The target was the calponin-homology (CH) domain of human dystrophin.

Target sequence: DVQKKTFTKWVNAQFSKFGKQHIENLFSDLQDGRRLLDLLEGLTGQKLPKEKGSTRVHALNNVNKALRVLQNNNVDLVNIGSTDIVDGNHKLTLGLIWNIILHWQ

Starting minibinder sequence: SRQRLENAVFEAADEPEFQALIERFAGADAREKIEIGREILKLLGLTVNAEEERFFIRIVDKYAEAFYSQ

Modelled complex:
Amino acid sequence: DVQKKTFTKWVNAQFSKFGKQHIENLFSDLQDGRRLLDLLEGLTGQKLPKEKGSTRVHALNNVNKALRVLQNNNVDLVNIGSTDIVDGNHKLTLGLIWNIILHWQ
Amino acid sequence: SRQRLENAVFEAADEPEFQALIERFAGADAREKIEIGREILKLLGLTVNAEEERFFIRIVDKYAEAFYSQ
């Protein structure tokens, strides 16, 4: 619960810097990968186009793109797959954000 | 090696005693940060060499900076 609140605060502080809307629920608002791509776009400066649809396959593709960007930036996420994020797994979603925080903070 | 230190902080985040130490760390000067970092290592049961200690204190510093006012 503390991690959910503090990590959400950190993500939203980044979104404020990038002029993007805040998220409200870390676990549900990242499921389609769109807000994750927004975050990484701001952090890396790289344009990261989102899938044009909203199906599960589109969500998996968005999250896979985000994971690929993280790997390319030397963020090691061996134990976190795109399905974990799309399914809203609490521990693994928090772990993903923790690794992002460690790299960019 | 370094990942276990990072993971220890992640796994401890919801513990009230850990958060109290982080809050003290955030308000501390450089010498105090070293002392508090050692208290956190003891709390988490981590045995570290000098290089690992410096790395751990850096992780704690990032955590405190990210989540507490300085």

All structures and binding changes here were computed from a model of each variant's interface, not measured.

In the first round, F10W and A66M, introduced into the starting binder, produced a large predicted loss in binding. The binder's Phe10, on helix 1, had nestled among the target's Gln3, Phe7, Lys91, Leu94, Gly95 and Trp98, while Ala66, on binder helix 4, had rested against target Gln105. The variant could not be placed reliably on the target. An indole may have been too big for that pocket, although the two substitutions could not be separated.

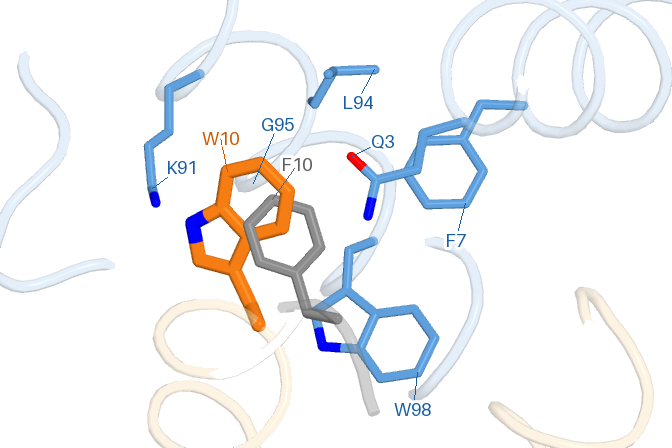
F10W, with the old side chain in gray, the new one in orange, and the target's Gln3, Phe7, Lys91, Leu94, Gly95 and Trp98 in blue. These views use one predicted model apiece and draw its polar contacts as dashes; the text goes by what most predictions agree on, which may be fewer bonds.

The second round tried F10M, predicted to bind more loosely than the parent sequence, which was still the starting binder. Methionine reached the target's Leu94, Gly95 and Trp98 but gave up the packing against Gln3, Phe7 and Lys91, and the binder's Glu11 lost its salt bridge to target Lys91. A slim, flexible chain presumably filled the pocket less completely than a ring.

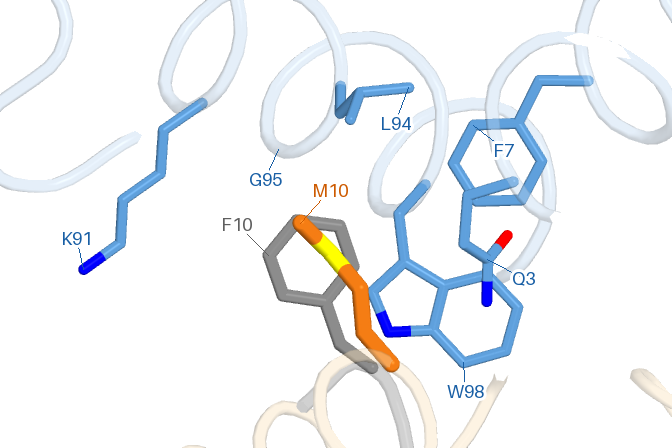
F10M among the target's Gln3, Phe7, Lys91, Leu94, Gly95 and Trp98.

With Q3R and D14N, the binder was expected to bind more tightly. Its position 3, on helix 1, had made no stable contact, but arginine there formed a salt bridge with target Asp76 and hydrogen-bonded to that residue's backbone. In the binder's following loop, Asn14 kept the aspartate's hydrogen bonds to the backbone of target Val2 and Gln3 and also bonded to target Asp1. Both substitutions made the binder less negative near an acidic residue, so either could have helped. This variant became the parent sequence.

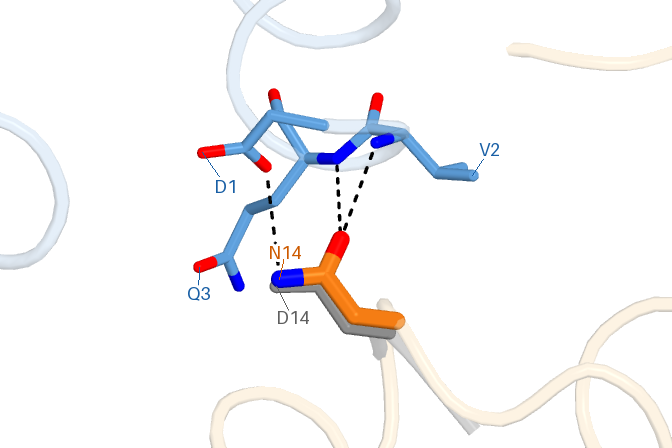
D14N beside the target's Asp1, Val2 and Gln3.

The binder was next altered by F10Y and Q19S, and its modelled grip loosened sharply. Tyr10 lost the phenylalanine's contacts with target Lys91 and Gly95, and Ser19, on binder helix 2, let go of target Val2. The binder's Glu11 salt bridge and part of its Asn14 hydrogen bonding went too. A hydroxyl may have been hard to accommodate in a largely nonpolar pocket, though this round alone could not assign the blame.

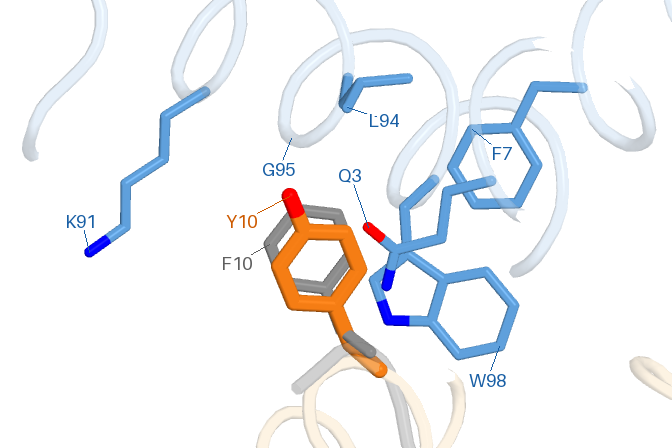
F10Y surrounded by the target's Gln3, Phe7, Lys91, Leu94, Gly95 and Trp98.

Relative to the parent sequence, R4K with E65K did not appreciably alter the predicted association. Neither arginine nor lysine at binder position 4 engaged the target steadily, and position 65, on helix 4, only grazed target Gln105 with either charge. Both sites seemed too peripheral to matter here, and the pair was not kept.

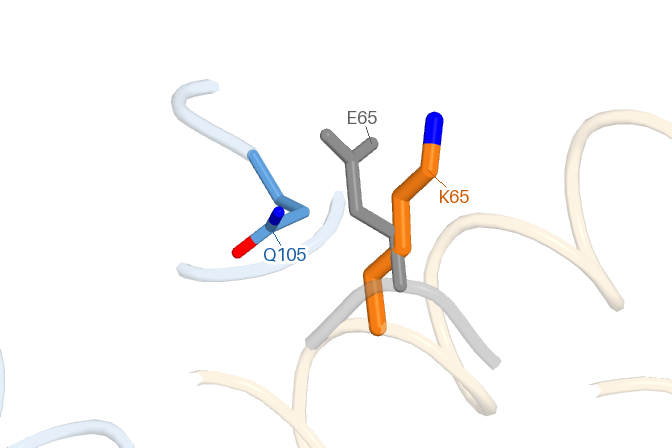
E65K near the target's Gln105.

Binding was then computed for A13Q, which helped. Alanine at this position on binder helix 1 had simply leaned against target Gln3. Glutamine kept that contact, added a hydrogen bond to the same residue and extended to target Phe7. Its length and polar tip apparently outweighed the loss of contacts between binder Gln19 and target Val2 and between binder Phe67 and target Ile101. A13Q joined the parent sequence.

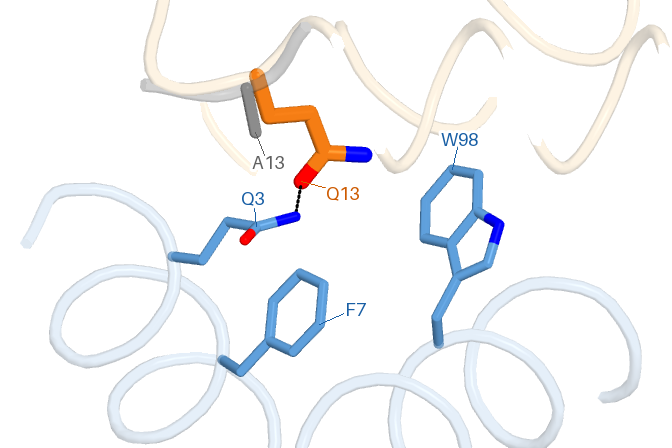
A13Q with the target's Gln3, Phe7 and Trp98.

Introduced into this new parent sequence, Q13F and N14R produced a large loss in predicted binding. The binder's Phe13 lay against target Val2, Gln3 and Phe7 but could not supply the glutamine's hydrogen bond. Its Arg14 abandoned the asparagine's bonds to the start of the target chain and brought a positive charge close to target Lys91. The salt bridge from binder Arg3 also disappeared. Lost polar contacts and charge repulsion were both plausible causes.

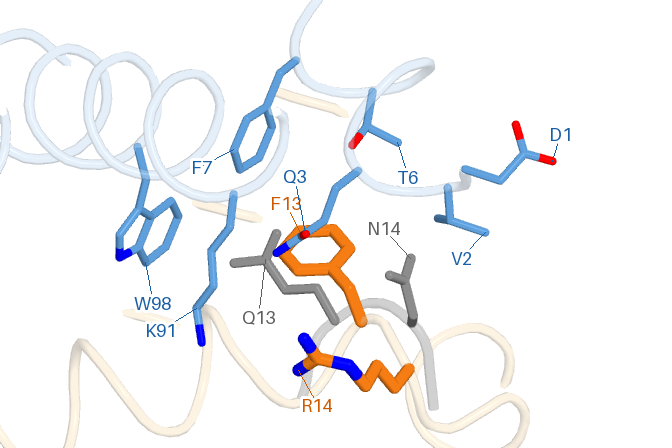
Q13F and N14R with the target's Asp1, Val2, Gln3, Phe7 and Lys91.

The eighth round paired E6I with I59V, and predicted binding was about indistinguishable from that of the parent sequence. On binder helix 1, Ile6 kept the glutamate's contact with target Leu102 and its backbone hydrogen bond to Trp98, and added packing against that tryptophan. On binder helix 4, Val59 touched the same target residues as isoleucine had, Trp98 and Leu102. Any benefit may have been offset by binder Asn14 losing its bonds to the target backbone. Neither substitution was retained.

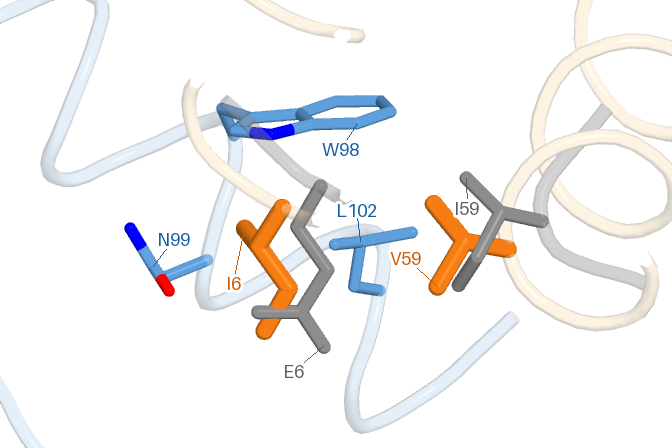
E6I and I59V against the target's Trp98, Asn99 and Leu102.

With Q13I and I59F, the binder was expected to bind much less tightly. Ile13 contacted target Val2, Gln3 and Phe7 but lacked the amide that had bonded to Gln3. Phe59 met target Trp98 and Leu102, as isoleucine had, while the binder's Arg3 lost its hold on target Asp76. The branched side chain or the bulkier ring might have shifted how the binder sat, but neither was tested alone.

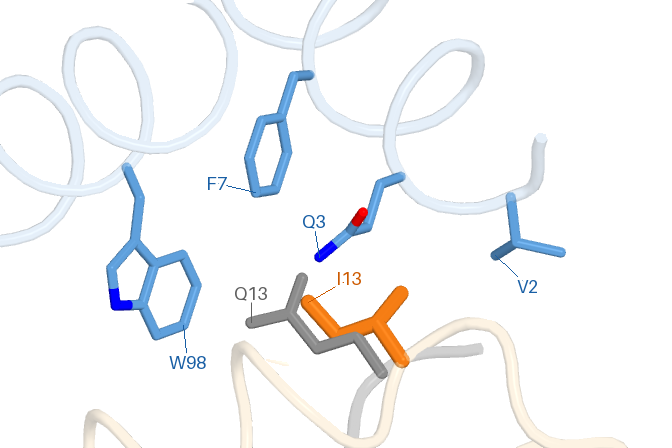
Q13I beside the target's Val2, Gln3, Phe7 and Trp98.

The binder was then altered by Q13H and N14R, which greatly loosened its predicted grip. His13 exchanged the hydrogen bond to target Gln3 for one to Thr6 and touched Val2, Gln3, Thr6 and Phe7. This time the binder's Arg14 formed a salt bridge with target Asp1 and a hydrogen bond with target Gln3. These reasonable-looking contacts did not explain so large a drop, although both N14R variants had lost the asparagine's bonds to the target backbone.

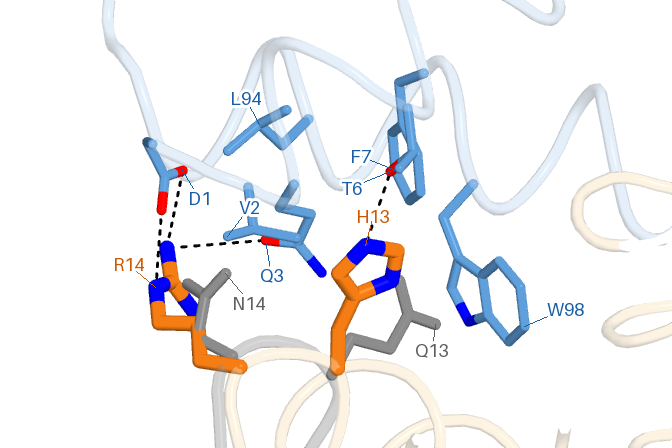
Q13H and N14R with the target's Asp1, Val2, Gln3, Thr6 and Phe7.

Compared with the parent sequence, F10Q with E65S greatly weakened the modelled association. The binder's Gln10 kept the backbone hydrogen bond to target Gln3, but of the ring's packing partners only Trp98 remained, and the salt bridge from binder Glu11 was lost. Ser65, like the glutamate before it, scarcely reached target Gln105. A polar amide in the hydrophobic pocket was therefore the likelier cause.

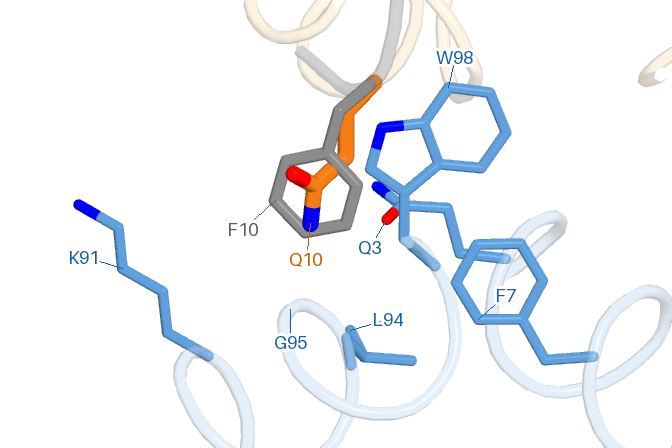
F10Q among the target's Gln3, Phe7, Lys91, Leu94, Gly95 and Trp98.

Binding was next computed for F10Y alone, which hurt badly. Tyrosine again lost contact with target Lys91 and Gly95. Along binder helix 1, Glu6, Glu11 and Gln13 lost their polar links to target Trp98, Lys91 and Gln3, respectively. An added hydroxyl was thus enough to do the damage without Q19S, perhaps because the ring could no longer seat itself without displacing the helix.

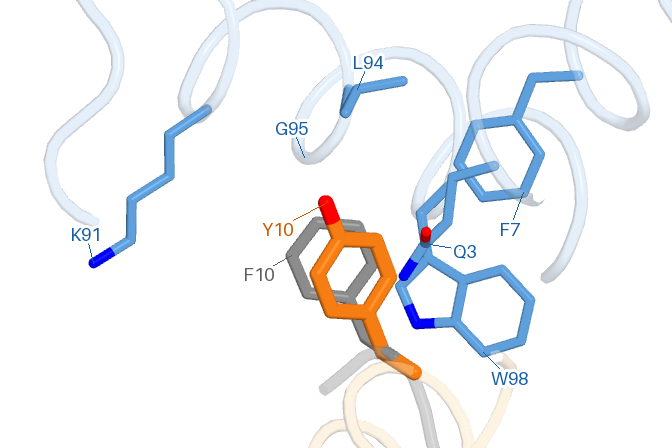
F10Y with the target's Gln3, Phe7, Lys91, Leu94, Gly95 and Trp98.

Introduced together, E65K and F67A produced a predicted gain in binding. On binder helix 4, Lys65 settled against target Gln105, which the glutamate had only brushed. The binder's Phe67 had lain against target Thr6, Phe7 and Trp10, whereas alanine just skimmed Thr6 and Lys9. Elsewhere, binder Tyr63 reached target Thr6, Gln19 regained target Val2, and Arg3 hydrogen-bonded to target Asn99. Removing the ring may have let neighbouring residues fit better. E65K had made no clear difference alongside R4K, which hinted at F67A, but no variant isolated it. Both substitutions entered the parent sequence.

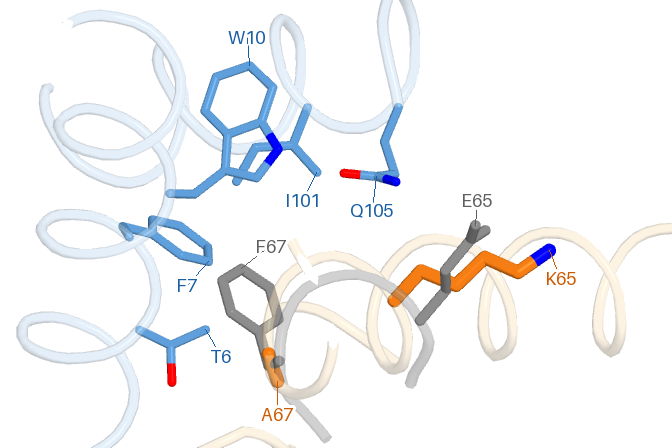
F67A and E65K with the target's Thr6, Phe7, Trp10, Ile101 and Gln105.

The fourteenth round tried E6K, predicted to bind much like the updated parent sequence. Lysine preserved the backbone hydrogen bond to target Trp98 and the contact with Leu102, neither of which should depend on the charge at the side chain's tip. The binder's Arg3 traded its hydrogen bonds for contact with target Val78, and the parent sequence kept its glutamate.

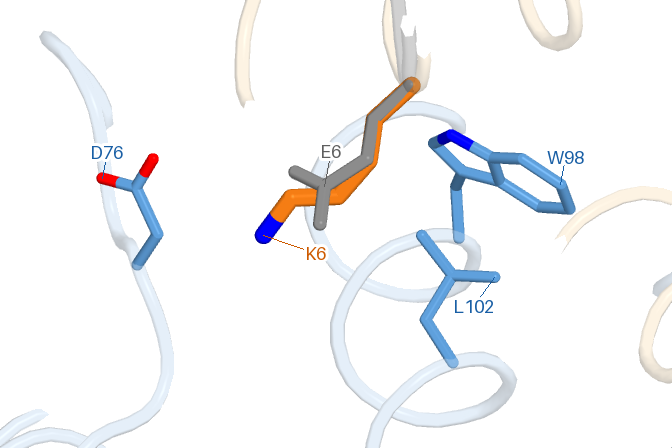
E6K near the target's Asp76, Trp98 and Leu102.

With Q13M and I59T, the binder was expected to bind about as tightly as before. Met13 lost the hydrogen bond to target Gln3 but stayed against Gln3 and Phe7 and also reached Trp98. The smaller Thr59 held on to target Trp98 but not Leu102. The hydrogen bond from binder position 13 therefore looked dispensable, at least with a flexible, unbranched replacement. The pair was not carried forward.

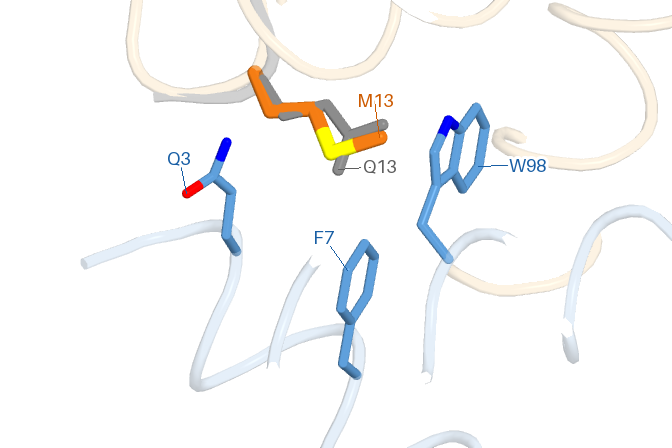
Q13M beside the target's Gln3, Phe7 and Trp98.

The binder was next altered by E6I and F10M, and its modelled grip stayed about as it was. Met10 again covered only the target's Leu94, Gly95 and Trp98, while binder Ile6 added packing against Trp98. Unlike in the second round, the salt bridge from binder Glu11 survived. Either the isoleucine or the substitutions adopted since then may have cushioned the loss of the ring. The parent sequence was unchanged.

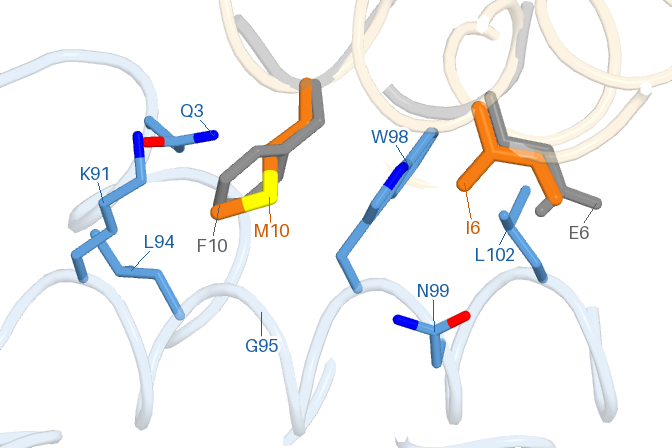
F10M and E6I with the target's Leu94, Gly95, Trp98 and Leu102.

Placed in the parent sequence, F10G and A66M produced a large predicted loss in binding. No reliable bound arrangement emerged, so there were no new contacts to inspect. Glycine removed the pocket-filling side chain and could also have destabilized binder helix 1. Methionine replaced an alanine that by now sat against target Trp10, and since A66M appeared in both variants that could not be placed, it may have contributed.

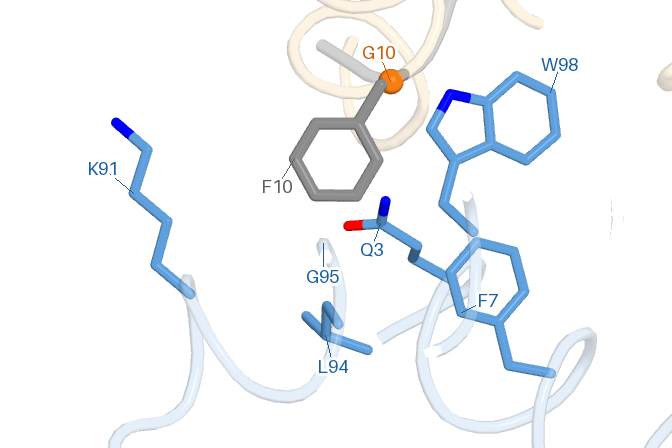
F10G among the target's Gln3, Phe7, Lys91, Leu94, Gly95 and Trp98.

Binding was computed for E6R, which neither clearly helped nor hurt. Arginine kept the glutamate's contacts with target Trp98 and Leu102 and added a salt bridge to Asp76. Meanwhile, the binder's Arg3 lost its hydrogen bonds to target Asn99 and the Asp76 backbone. The arginines may have been competing for the same partner, and E6R was not adopted.

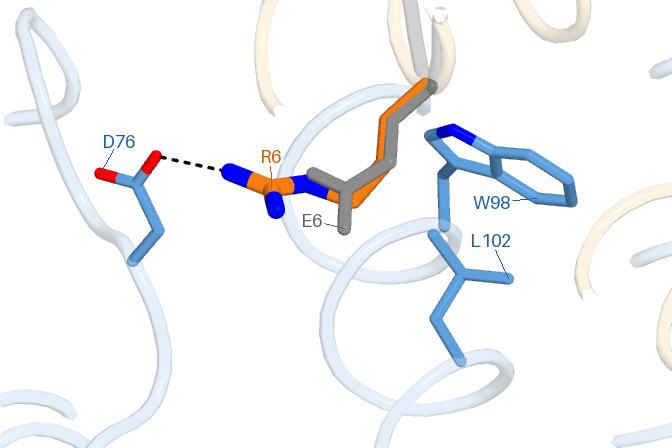
E6R near the target's Asp76, Trp98 and Leu102.

The best design overall came from the thirteenth round. It carried Q3R, A13Q, D14N, E65K and F67A, and was predicted to bind far better than the starting binder, with a confidently modelled interface.

Final sequence: SRRRLENAVFEAQNEPEFQALIERFAGADAREKIEIGREILKLLGLTVNAEEERFFIRIVDKYAKAAYSQ

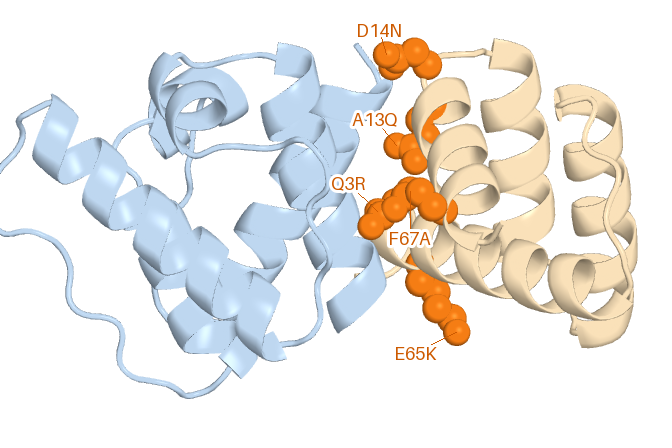
The whole final complex, with the target in pale blue, the binder in pale orange and the side chains that differ from the start as orange spheres.

Taken together, the predictions favored a binder anchored by phenylalanine at position 10, seated among the target's Gln3, Phe7, Lys91, Leu94, Gly95 and Trp98. Around that anchor, binder Glu11 paired with target Lys91, and binder Val9, Ile59 and Tyr63 lay against target Trp98. Tyrosine was strongly disfavored as the anchor, as were the paired substitutions that put tryptophan, glutamine or glycine there. Methionine was costly alone and tolerated only in a later combination.

At the edges of that core, the predictions favored polar side chains on the binder: arginine at 3 for target Asp76, glutamine at 13 for target Gln3 and Phe7, and asparagine at 14 for the start of the target chain, with the arginine and asparagine introduced only as a pair. Methionine was tolerated at 13, whereas variants with a ring or a branched chain there, or arginine at 14, fared much worse, always alongside another substitution. On binder helix 4, lysine at 65 together with a small residue at 67 was preferred, even at the cost of an aromatic contact. Binder position 6 accepted acidic, basic and hydrophobic side chains, and position 59 accepted valine or threonine in the pairs tried, so the predictions left room to vary those sites while keeping Phe10 and its polar neighbours in place.